# Fitting a minibinder to Gloeobacter Glr1837

The binder covers an arginine-rich surface of the Gloeobacter protein Glr1837, made mostly of strands and loops, with a small hydrophobic patch at one side. All structures and outcomes here are computed, by evaluating modelled interfaces, and none is measured.

Target sequence: MSIELTQLLDLPNVYVERQSINELGIFFYLQPLAQEILCPGCGQLTDIQHQARPLQVRDLMMRKKPVFLRIPRRQFYCKACQRYCTEKLEFLDWRRRHTRRFEEDVYERVQHSSLEQIAREEGISPEAVRGIFEHVAVESKKRLGRSKAHQHR

Starting binder, 80 residues: MMSKEEYKKELMKELQDLMKEYEELEKNDDGNGGDKDIIEDLLEDILNLIEQLMEIFGDEEVEELRYYYNYFEEKYEERQ

Structure prediction before any mutation:
């Protein structure tokens, strides 16, 4: 465990076990901190870990090198639901392979630069950039709509 | 330290494991919705991993991956 790298990376509920650098970029190998999760289906706590699948997630660049997060994403058994459920990670929207902060950064940059330029800078396809932009746009509308619903004039 | 080639092999192994899991879940799917979200999540993970592999591999190496992508994308759309 690296306390210093964990603090520098600044992601919730994980720690940096190790890192490596290769020609593809900088890799942080993470472990979850929590021993239990809330079941996404019913909200009850479970600590019955069944298995974990390796997950790779792209994060914000460091010194112009791509940053990849490798984390065991865990599957738990929920006694209340009598089925398996996959943990949700706070730094990642469901079913995404880029951190939320990475996708928000791309969304901001598309306001002021072409998809092709951003794709070159990030080493991903223009189609991936477009997909990220569209995803963040949808999520932003959901957050804005909820915020407006709670506001009083 | 992991080389680029070792990393490619690791990701291909992960893809093969996910596809095997999908086959098992699909075979045992009773259609009542108990495993529906898990199967959809797995299909999304498979598609995302294939996309990551295609970015790492060159165009010539992606023909097999494109076949898998089309196959699992169709399976995903059938469940929407």
């Amino acid at each position: 465990m690296s306390i210093e790298l964990t603090q520098l990376l600044d992601l919730p509920n994980v720690y940096v076990e190790r890192q490596s650098i290769n020609e593809l970029g900088i890799f942080f190998y993470l472990q979850p901190l929590a021993q239990e999760i809330l079941c996404p289906g019913c909200g009850q706590l479970t600590d019955i870990q069944h298995q974990a699948r390796p997950l790779q997630v792209r994060d914000l660049m460091m010194r112009k090198k791509p940053v990849f997060l490798r984390i065991p994403r865990r599957q738990f058994y929920c006694k209340a639901c009598q089925r398996y459920c996959t943990e949700k990670l706070e730094f990642l929207d469901w079913r995404r392979r880029h951190t939320r902060r990475f996708e928000e950064d791309v969304y901001e940059r598309v306001q002021h630069s072409s998809l092709e330029q951003i794709a070159r800078e990030e080493g991903i396809s223009p189609e991936a950039v477009r997909g990220i932009f569209e995803h963040v746009a949808v999520e932003s509308k959901k957050r804005l709509g909820r915020s407006k619903a709670h506001q009083h004039r | 330290m992991m080389s680029k080639e070792e990393y490619k092999k690791e990701l291909m192994k992960e893809l093969q494991d996910l596809m095997k899991e999908y086959e098992e879940l699909e075979k045992n799917d009773d259609g009542n919705g108990g495993d529906k979200d898990i199967i959809e999540d797995l299909l999304e993970d498979i598609l995302n991993l294939i996309e990551q592999l295609m970015e790492i591999f060159g165009d010539e190496e992606v023909e097999e991956l494109r076949y898998y992508y089309n196959y699992f994308e169709e399976k995903y759309e059938e469940r929407q």

At the start, the binder's first helix lays Tyr7 against the target's Leu24 and Phe27, while acidic residues on its second helix pair with the target's Arg53, Arg73, Arg95 and Arg97. Each design is compared with the parent sequence, the best one so far, and substitutions always refer to the binder.

## Ile38Arg/Leu42Gln

What happens when two hydrophobic residues on the second helix become polar?

Predicted binding is essentially unchanged, so the parent stays. Arg38 still rests on the target's Tyr84 and adds a hydrogen bond to its His50. Gln42 hydrogen-bonds to target Arg53, which leucine only grazes. These extra bonds bring no net gain.

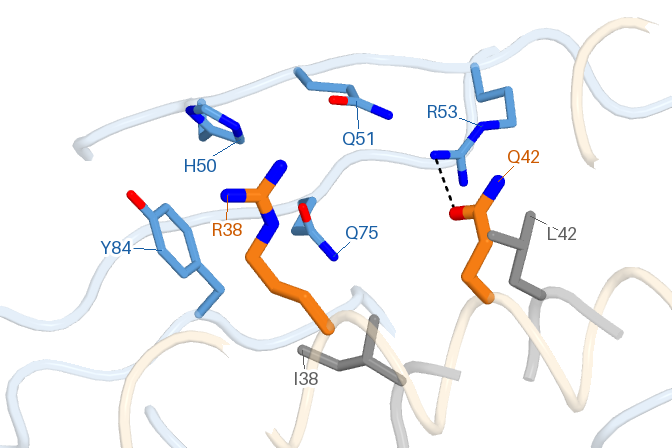
Ile38Arg/Leu42Gln near target His50, Arg53 and Tyr84, with old side chains gray, new ones orange and target residues blue. In every panel, a dashed line is a polar contact in that particular model; the discussion ignores those that don't recur across predictions.

## Glu40Arg/Glu44Asp/Glu55Arg

How does the second helix respond to two charge reversals and a shorter acid?

The calculation rates this design about level with the parent, which is kept. In the parent, Glu40 and Glu44 form salt bridges with target Arg95, and Glu55 has no steady partner. The variant has no reliable pose, so the tie says little about those bridges.

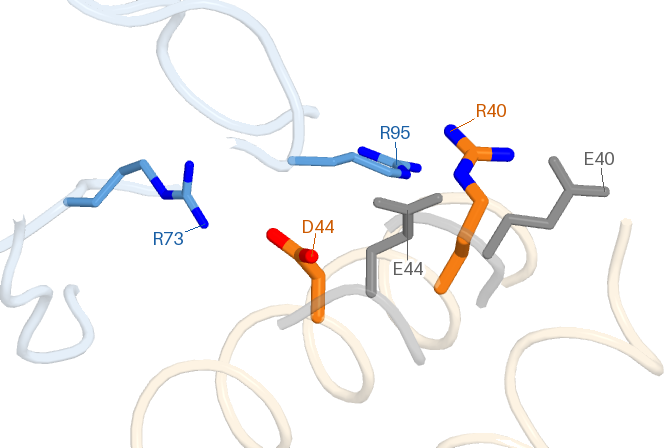
Glu44Asp and Glu40Arg beside target Arg73 and Arg95.

## Met2Gln/Tyr7Lys/Glu21Ala

What follows from replacing a methionine, an aromatic ring and an acid in the binder's opening stretch?

The design is a poorer predicted binder and is dropped. Its placement is uncertain, but it gives up the Tyr7 ring on target Leu24 and Phe27 and the Glu21 salt bridge to target Arg53. Either loss could matter, whereas Met2 makes only marginal contact in the parent.

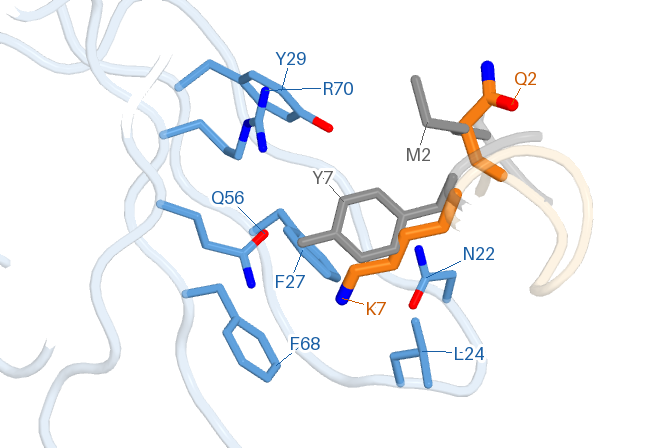
Tyr7Lys and Met2Gln laid onto the parent's pose, near target Asn22, Leu24, Phe27 and Gln56.

## Ser3Thr/Gly34Lys

Do larger side chains at two loop positions make a difference?

The modelled interface improves, and this becomes the parent sequence. Neither original residue has a steady contact. Thr3 now brushes target Glu23, while Lys34 lies against target Tyr84 and forms a backbone-to-backbone hydrogen bond with it. That attachment may explain the gain, though neither substitution is tested alone.

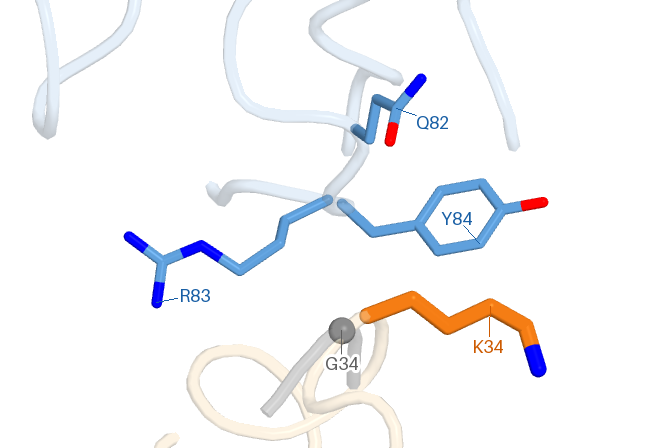
Gly34Lys near target Gln82, Arg83 and Tyr84, with the old binder laid onto the new pose.

## Glu14Arg/Ile38Val/Asp41Trp

What comes of exchanging two acids for arginine and tryptophan while trimming an isoleucine?

This design is predicted to bind much more tightly, and all three substitutions are carried forward. Asp41 touches the target's Thr86 and Trp94, whereas Trp41 spreads across its Gln51, Ala52, Arg53, Arg73, Gln75 and Thr86 and makes a backbone hydrogen bond to Arg53. A broad ring can cover the flat or aliphatic parts of such polar side chains, which makes it a plausible contributor.

Val38 keeps the contact with target Tyr84. Arg14 sits on target Pro54 and brings a like charge near Arg70, whose salt bridge passes from the binder's Glu14 to its Glu10.

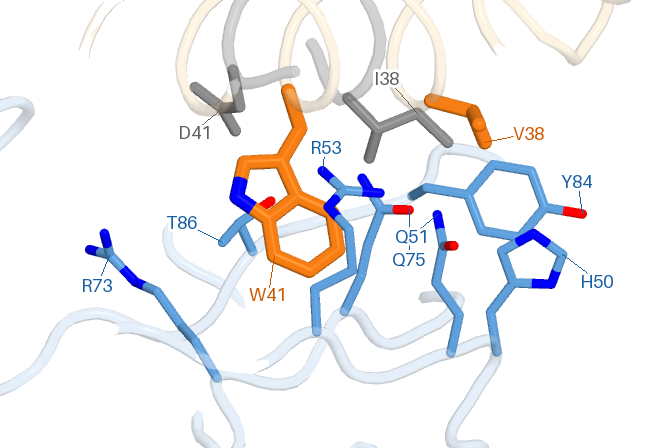
Asp41Trp and Ile38Val among target Gln51, Arg53, Arg73, Gln75, Tyr84 and Thr86.

## Tyr7Val/Arg14Glu/Trp41Asp

How does the binder fare with both acids restored and valine at position 7?

Predicted binding is greatly reduced, and the parent stands. The pose shifts, and Asp41 offers only a hydrogen bond to target Thr86. Val7 still reaches target Leu24 and Phe27 but loses the hydrogen bond to Gln56. Glu14 regains target Arg70, which apparently cannot offset the other changes.

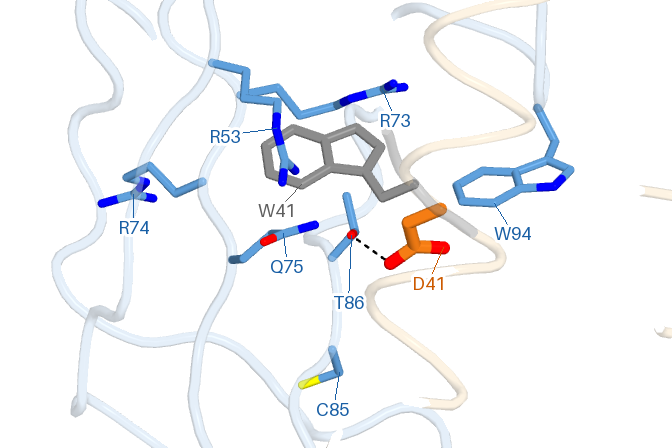
Trp41Asp near target Arg53, Arg73, Gln75 and Thr86.

## Glu10Lys/Glu51Lys/Glu55Tyr

What if three glutamates give way to two lysines and a tyrosine?

The calculation strongly disfavors the design, and it is set aside. In the parent, Glu10 pairs with target Arg70, and Glu51 and Glu55 with target Arg97. No dependable pose emerges, but losing these bridges and facing arginines with lysines is a likely cause.

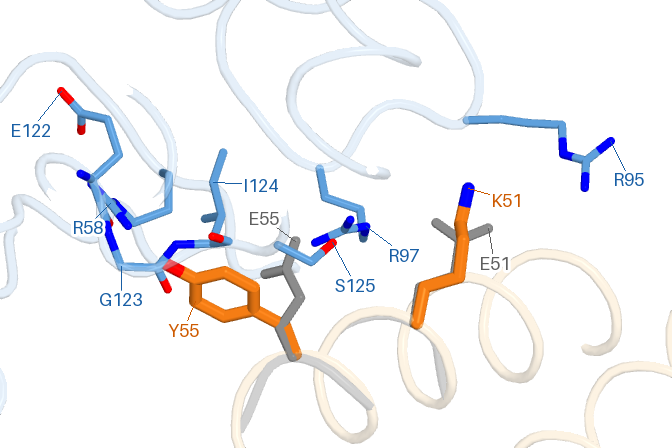
Glu55Tyr and Glu51Lys laid onto the parent's pose, near target Arg97 and Ile124.

## Asp37Glu/Val38Gln

What is the effect of lengthening two neighbors on the second helix?

The modelled interface deteriorates sharply, so the parent remains. Glu37 keeps the salt bridge to target Arg83 but loses Asp37's hydrogen bonds with target Gln75 and the Tyr84 backbone. Gln38 gains hydrogen bonds to target His50, Gln51 and Gln75. The shorter aspartate may hold a geometry that those new bonds cannot replace.

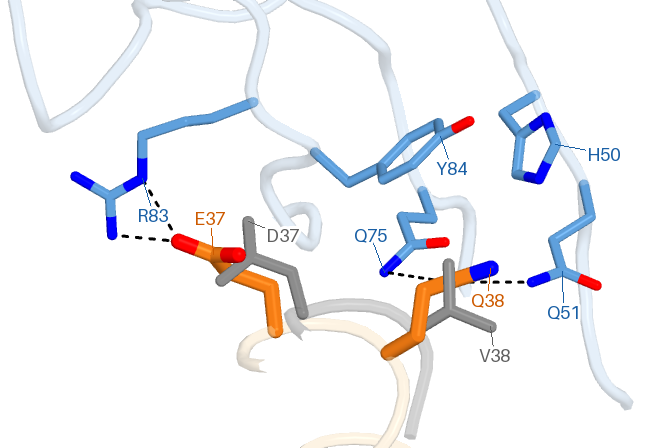
Asp37Glu/Val38Gln near target His50, Gln51, Gln75, Arg83 and Tyr84.

## Tyr7Ile/Leu42Glu/Glu51Tyr

What results when one tyrosine and one acid are removed, and one of each appears elsewhere?

The design is a far poorer predicted binder and is not kept. With no trustworthy pose, only the parent offers clues: Tyr7 hydrogen-bonds to target Gln56, Leu42 leans on target Arg53, and Glu51 pairs with target Arg97. Isoleucine cannot make that hydrogen bond, nor tyrosine that salt bridge.

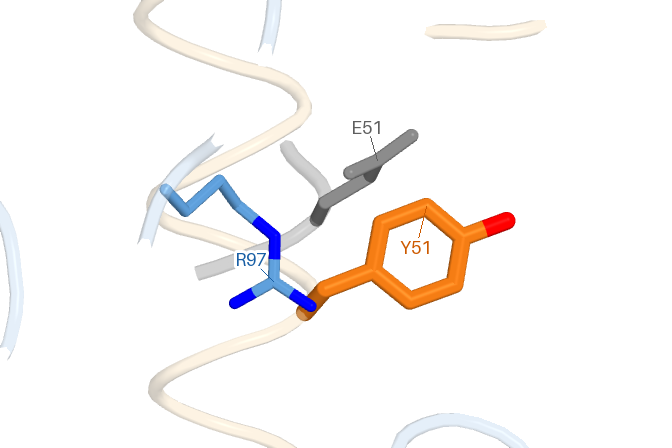
Glu51Tyr laid onto the parent's pose beside target Arg97.

## Lys4Ile/Gln52Asn

How do a hydrophobic residue at position 4 and a shorter amide at position 52 perform?

Predicted binding is improved, giving a new parent sequence. Like the lysine, Ile4 touches target Leu24 and makes a backbone hydrogen bond to Glu23, but its branched hydrocarbon may suit the leucine better. Asn52 trades hydrogen bonds with target Gln56 for one with Arg97. Either substitution could be responsible.

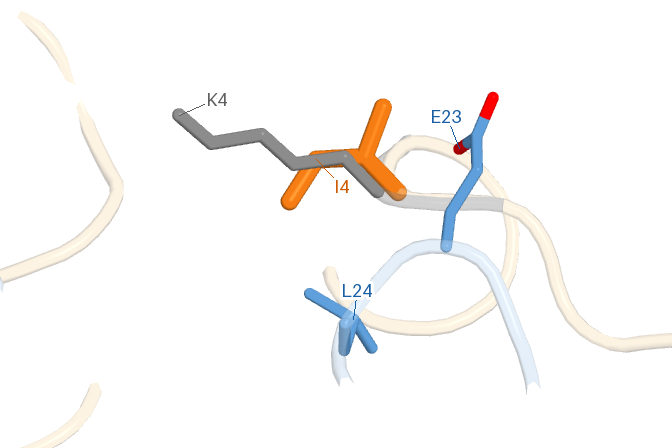
Lys4Ile beside target Glu23 and Leu24.

## Val38Glu/Trp41Asp/Leu42Val

What do two more acids and a smaller hydrophobic residue do on the second helix?

The design is predicted to bind far more weakly and is discarded. Glu38 bridges to target Arg53 and Asp41 to target Arg95, while Val42, like leucine, hardly contacts Arg53. The tryptophan's broad coverage and Val38's contact with target Tyr84 are gone, suggesting that charge pairing is a poor replacement for packing here.

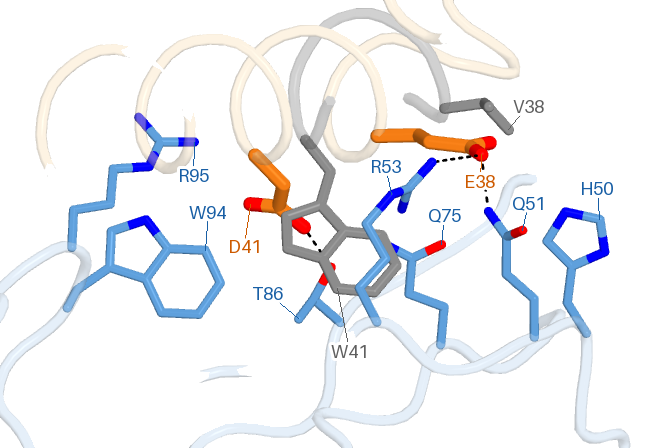
Trp41Asp and Val38Glu near target Gln51, Arg53, Thr86 and Arg95.

## Arg14Glu/Trp41Asp/Asp45Ser

What if positions 14 and 41 turn acidic while position 45 loses its charge?

The modelled interface deteriorates, leaving the parent in place. Asp41 takes over the salt bridges to target Arg53 and Arg73 that Ser45 cannot make, and Glu14 pairs with target Arg70. The lost tryptophan packing and Arg14's lost hold on target Pro54 probably outweigh these pairings.

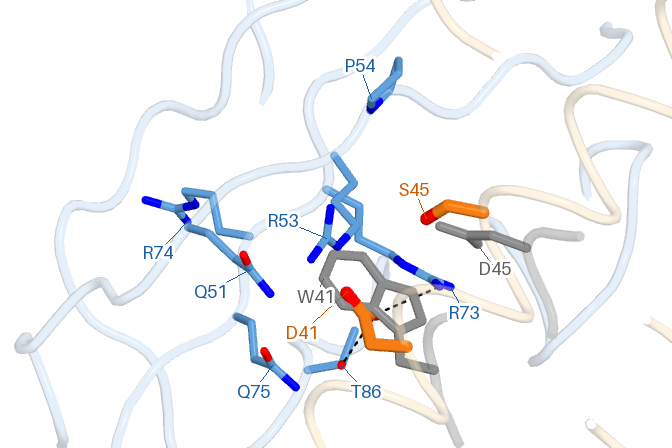
Trp41Asp and Asp45Ser near target Arg53, Arg73, Gln75 and Thr86.

## Glu10Met/Arg14Glu

Does it matter whether the first helix carries an acid at position 10 or 14?

Predicted binding falls steeply, and the parent is retained. Glu14 assumes the salt bridge to target Arg70, which Met10 only skims. Arg14's hydrogen bond to the target Pro54 backbone disappears. Since Trp41 is still present, the first helix appears to matter in its own right.

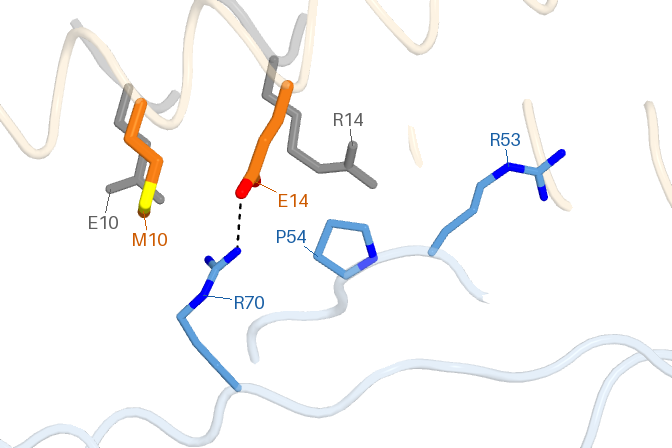
Arg14Glu and Glu10Met near target Arg53, Pro54 and Arg70.

## Val38Thr/Glu44Asp/Glu55Tyr

How do two conservative substitutions combine with a tyrosine at position 55?

This is a much poorer predicted binder, so nothing is carried forward. In the parent, Val38 contacts target Tyr84, Glu44 lies along target Arg95, and Glu55 pairs with target Arg97 beside Ile124. Losing that salt bridge may contribute, but the variant's pose is too uncertain to tell.

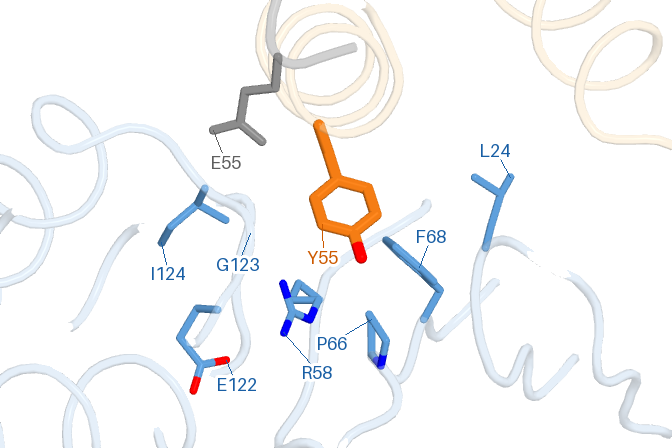
Glu55Tyr near target Arg58, Phe68 and Ile124.

## Arg14Glu/Leu42Val

What happens when charge reversal at position 14 accompanies a shortened side chain at 42?

The design is heavily disfavored by the calculation, and the parent stays. No convincing pose is found. Because Leu42 makes so little contact with target Arg53, suspicion falls on losing Arg14 and its hydrogen bond to the target Pro54 backbone, although valine could also weaken the helix.

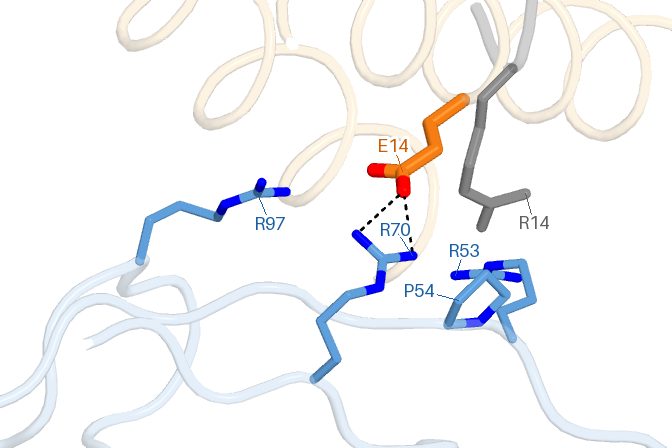
Arg14Glu near target Arg53, Pro54 and Arg70.

## Glu10Gln/Glu51Asp

What does neutralizing one glutamate and shortening another do?

Predicted binding is markedly reduced, and the design is not adopted. Gln10 makes a hydrogen bond to target Arg70 in place of a salt bridge. Asp51 keeps its pairing with target Arg97, but the binder's Asp45 loses its bridge to target Arg53. The missing charge at position 10 is a reasonable suspect, since designs with lysine or methionine there also suffer.

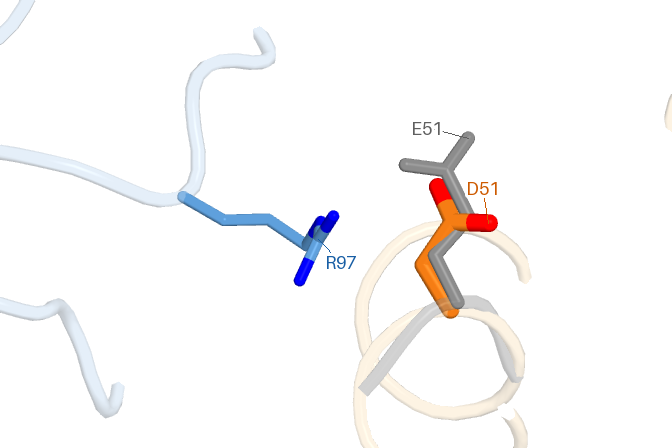
Glu51Asp beside target Arg97.

## Ser3Thr/Lys4Ile/Glu14Arg/Gly34Lys/Ile38Val/Asp41Trp/Gln52Asn

The best design overall carries these seven substitutions. It has a confidently modelled interface and is predicted to bind much more tightly than the starting binder.

Final sequence: MMTIEEYKKELMKRLQDLMKEYEELEKNDDGNGKDKDVIEWLLEDILNLIENLMEIFGDEEVEELRYYYNYFEEKYEERQ

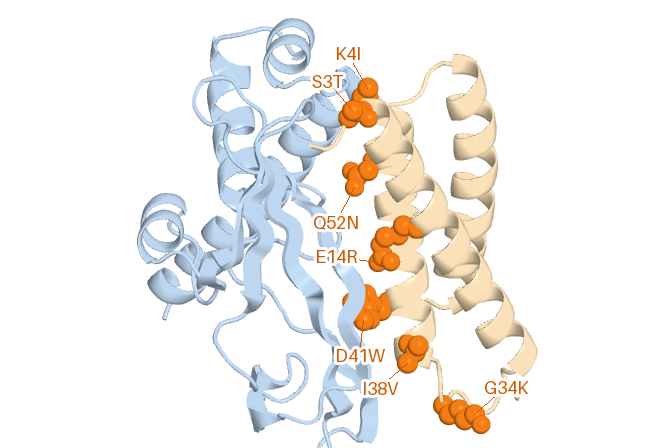
The final complex, with the target pale blue, the binder pale orange and side chains that differ from the start as orange spheres.

## What the target wants

The predictions favor a large aromatic side chain, Trp41, over the target's strand surface around Arg53, Arg73 and Gln75, with compact Val38 against its Tyr84. At the hydrophobic patch, they favor Ile4 on target Leu24 and Tyr7 on Leu24 and Phe27, hydrogen-bonded to Gln56.

Around these, acids meet the target's arginines: Glu10 pairs with Arg70, the short Asp37 with Arg83, Asp45 with Arg53 and Arg73, and Glu51 and Glu55 with Arg97, where the binder's Asn52 adds a hydrogen bond. Position 14 is the exception, with arginine favored beside target Pro54 despite nearby positive charge.

The calculations argue against returning acids to positions 14 and 41, replacing Tyr7, removing the charge at 10, 51 or 55 once those acids are paired, and trading close packing for extra polar contacts. Every design changes several residues together, so these preferences for individual positions remain inferences.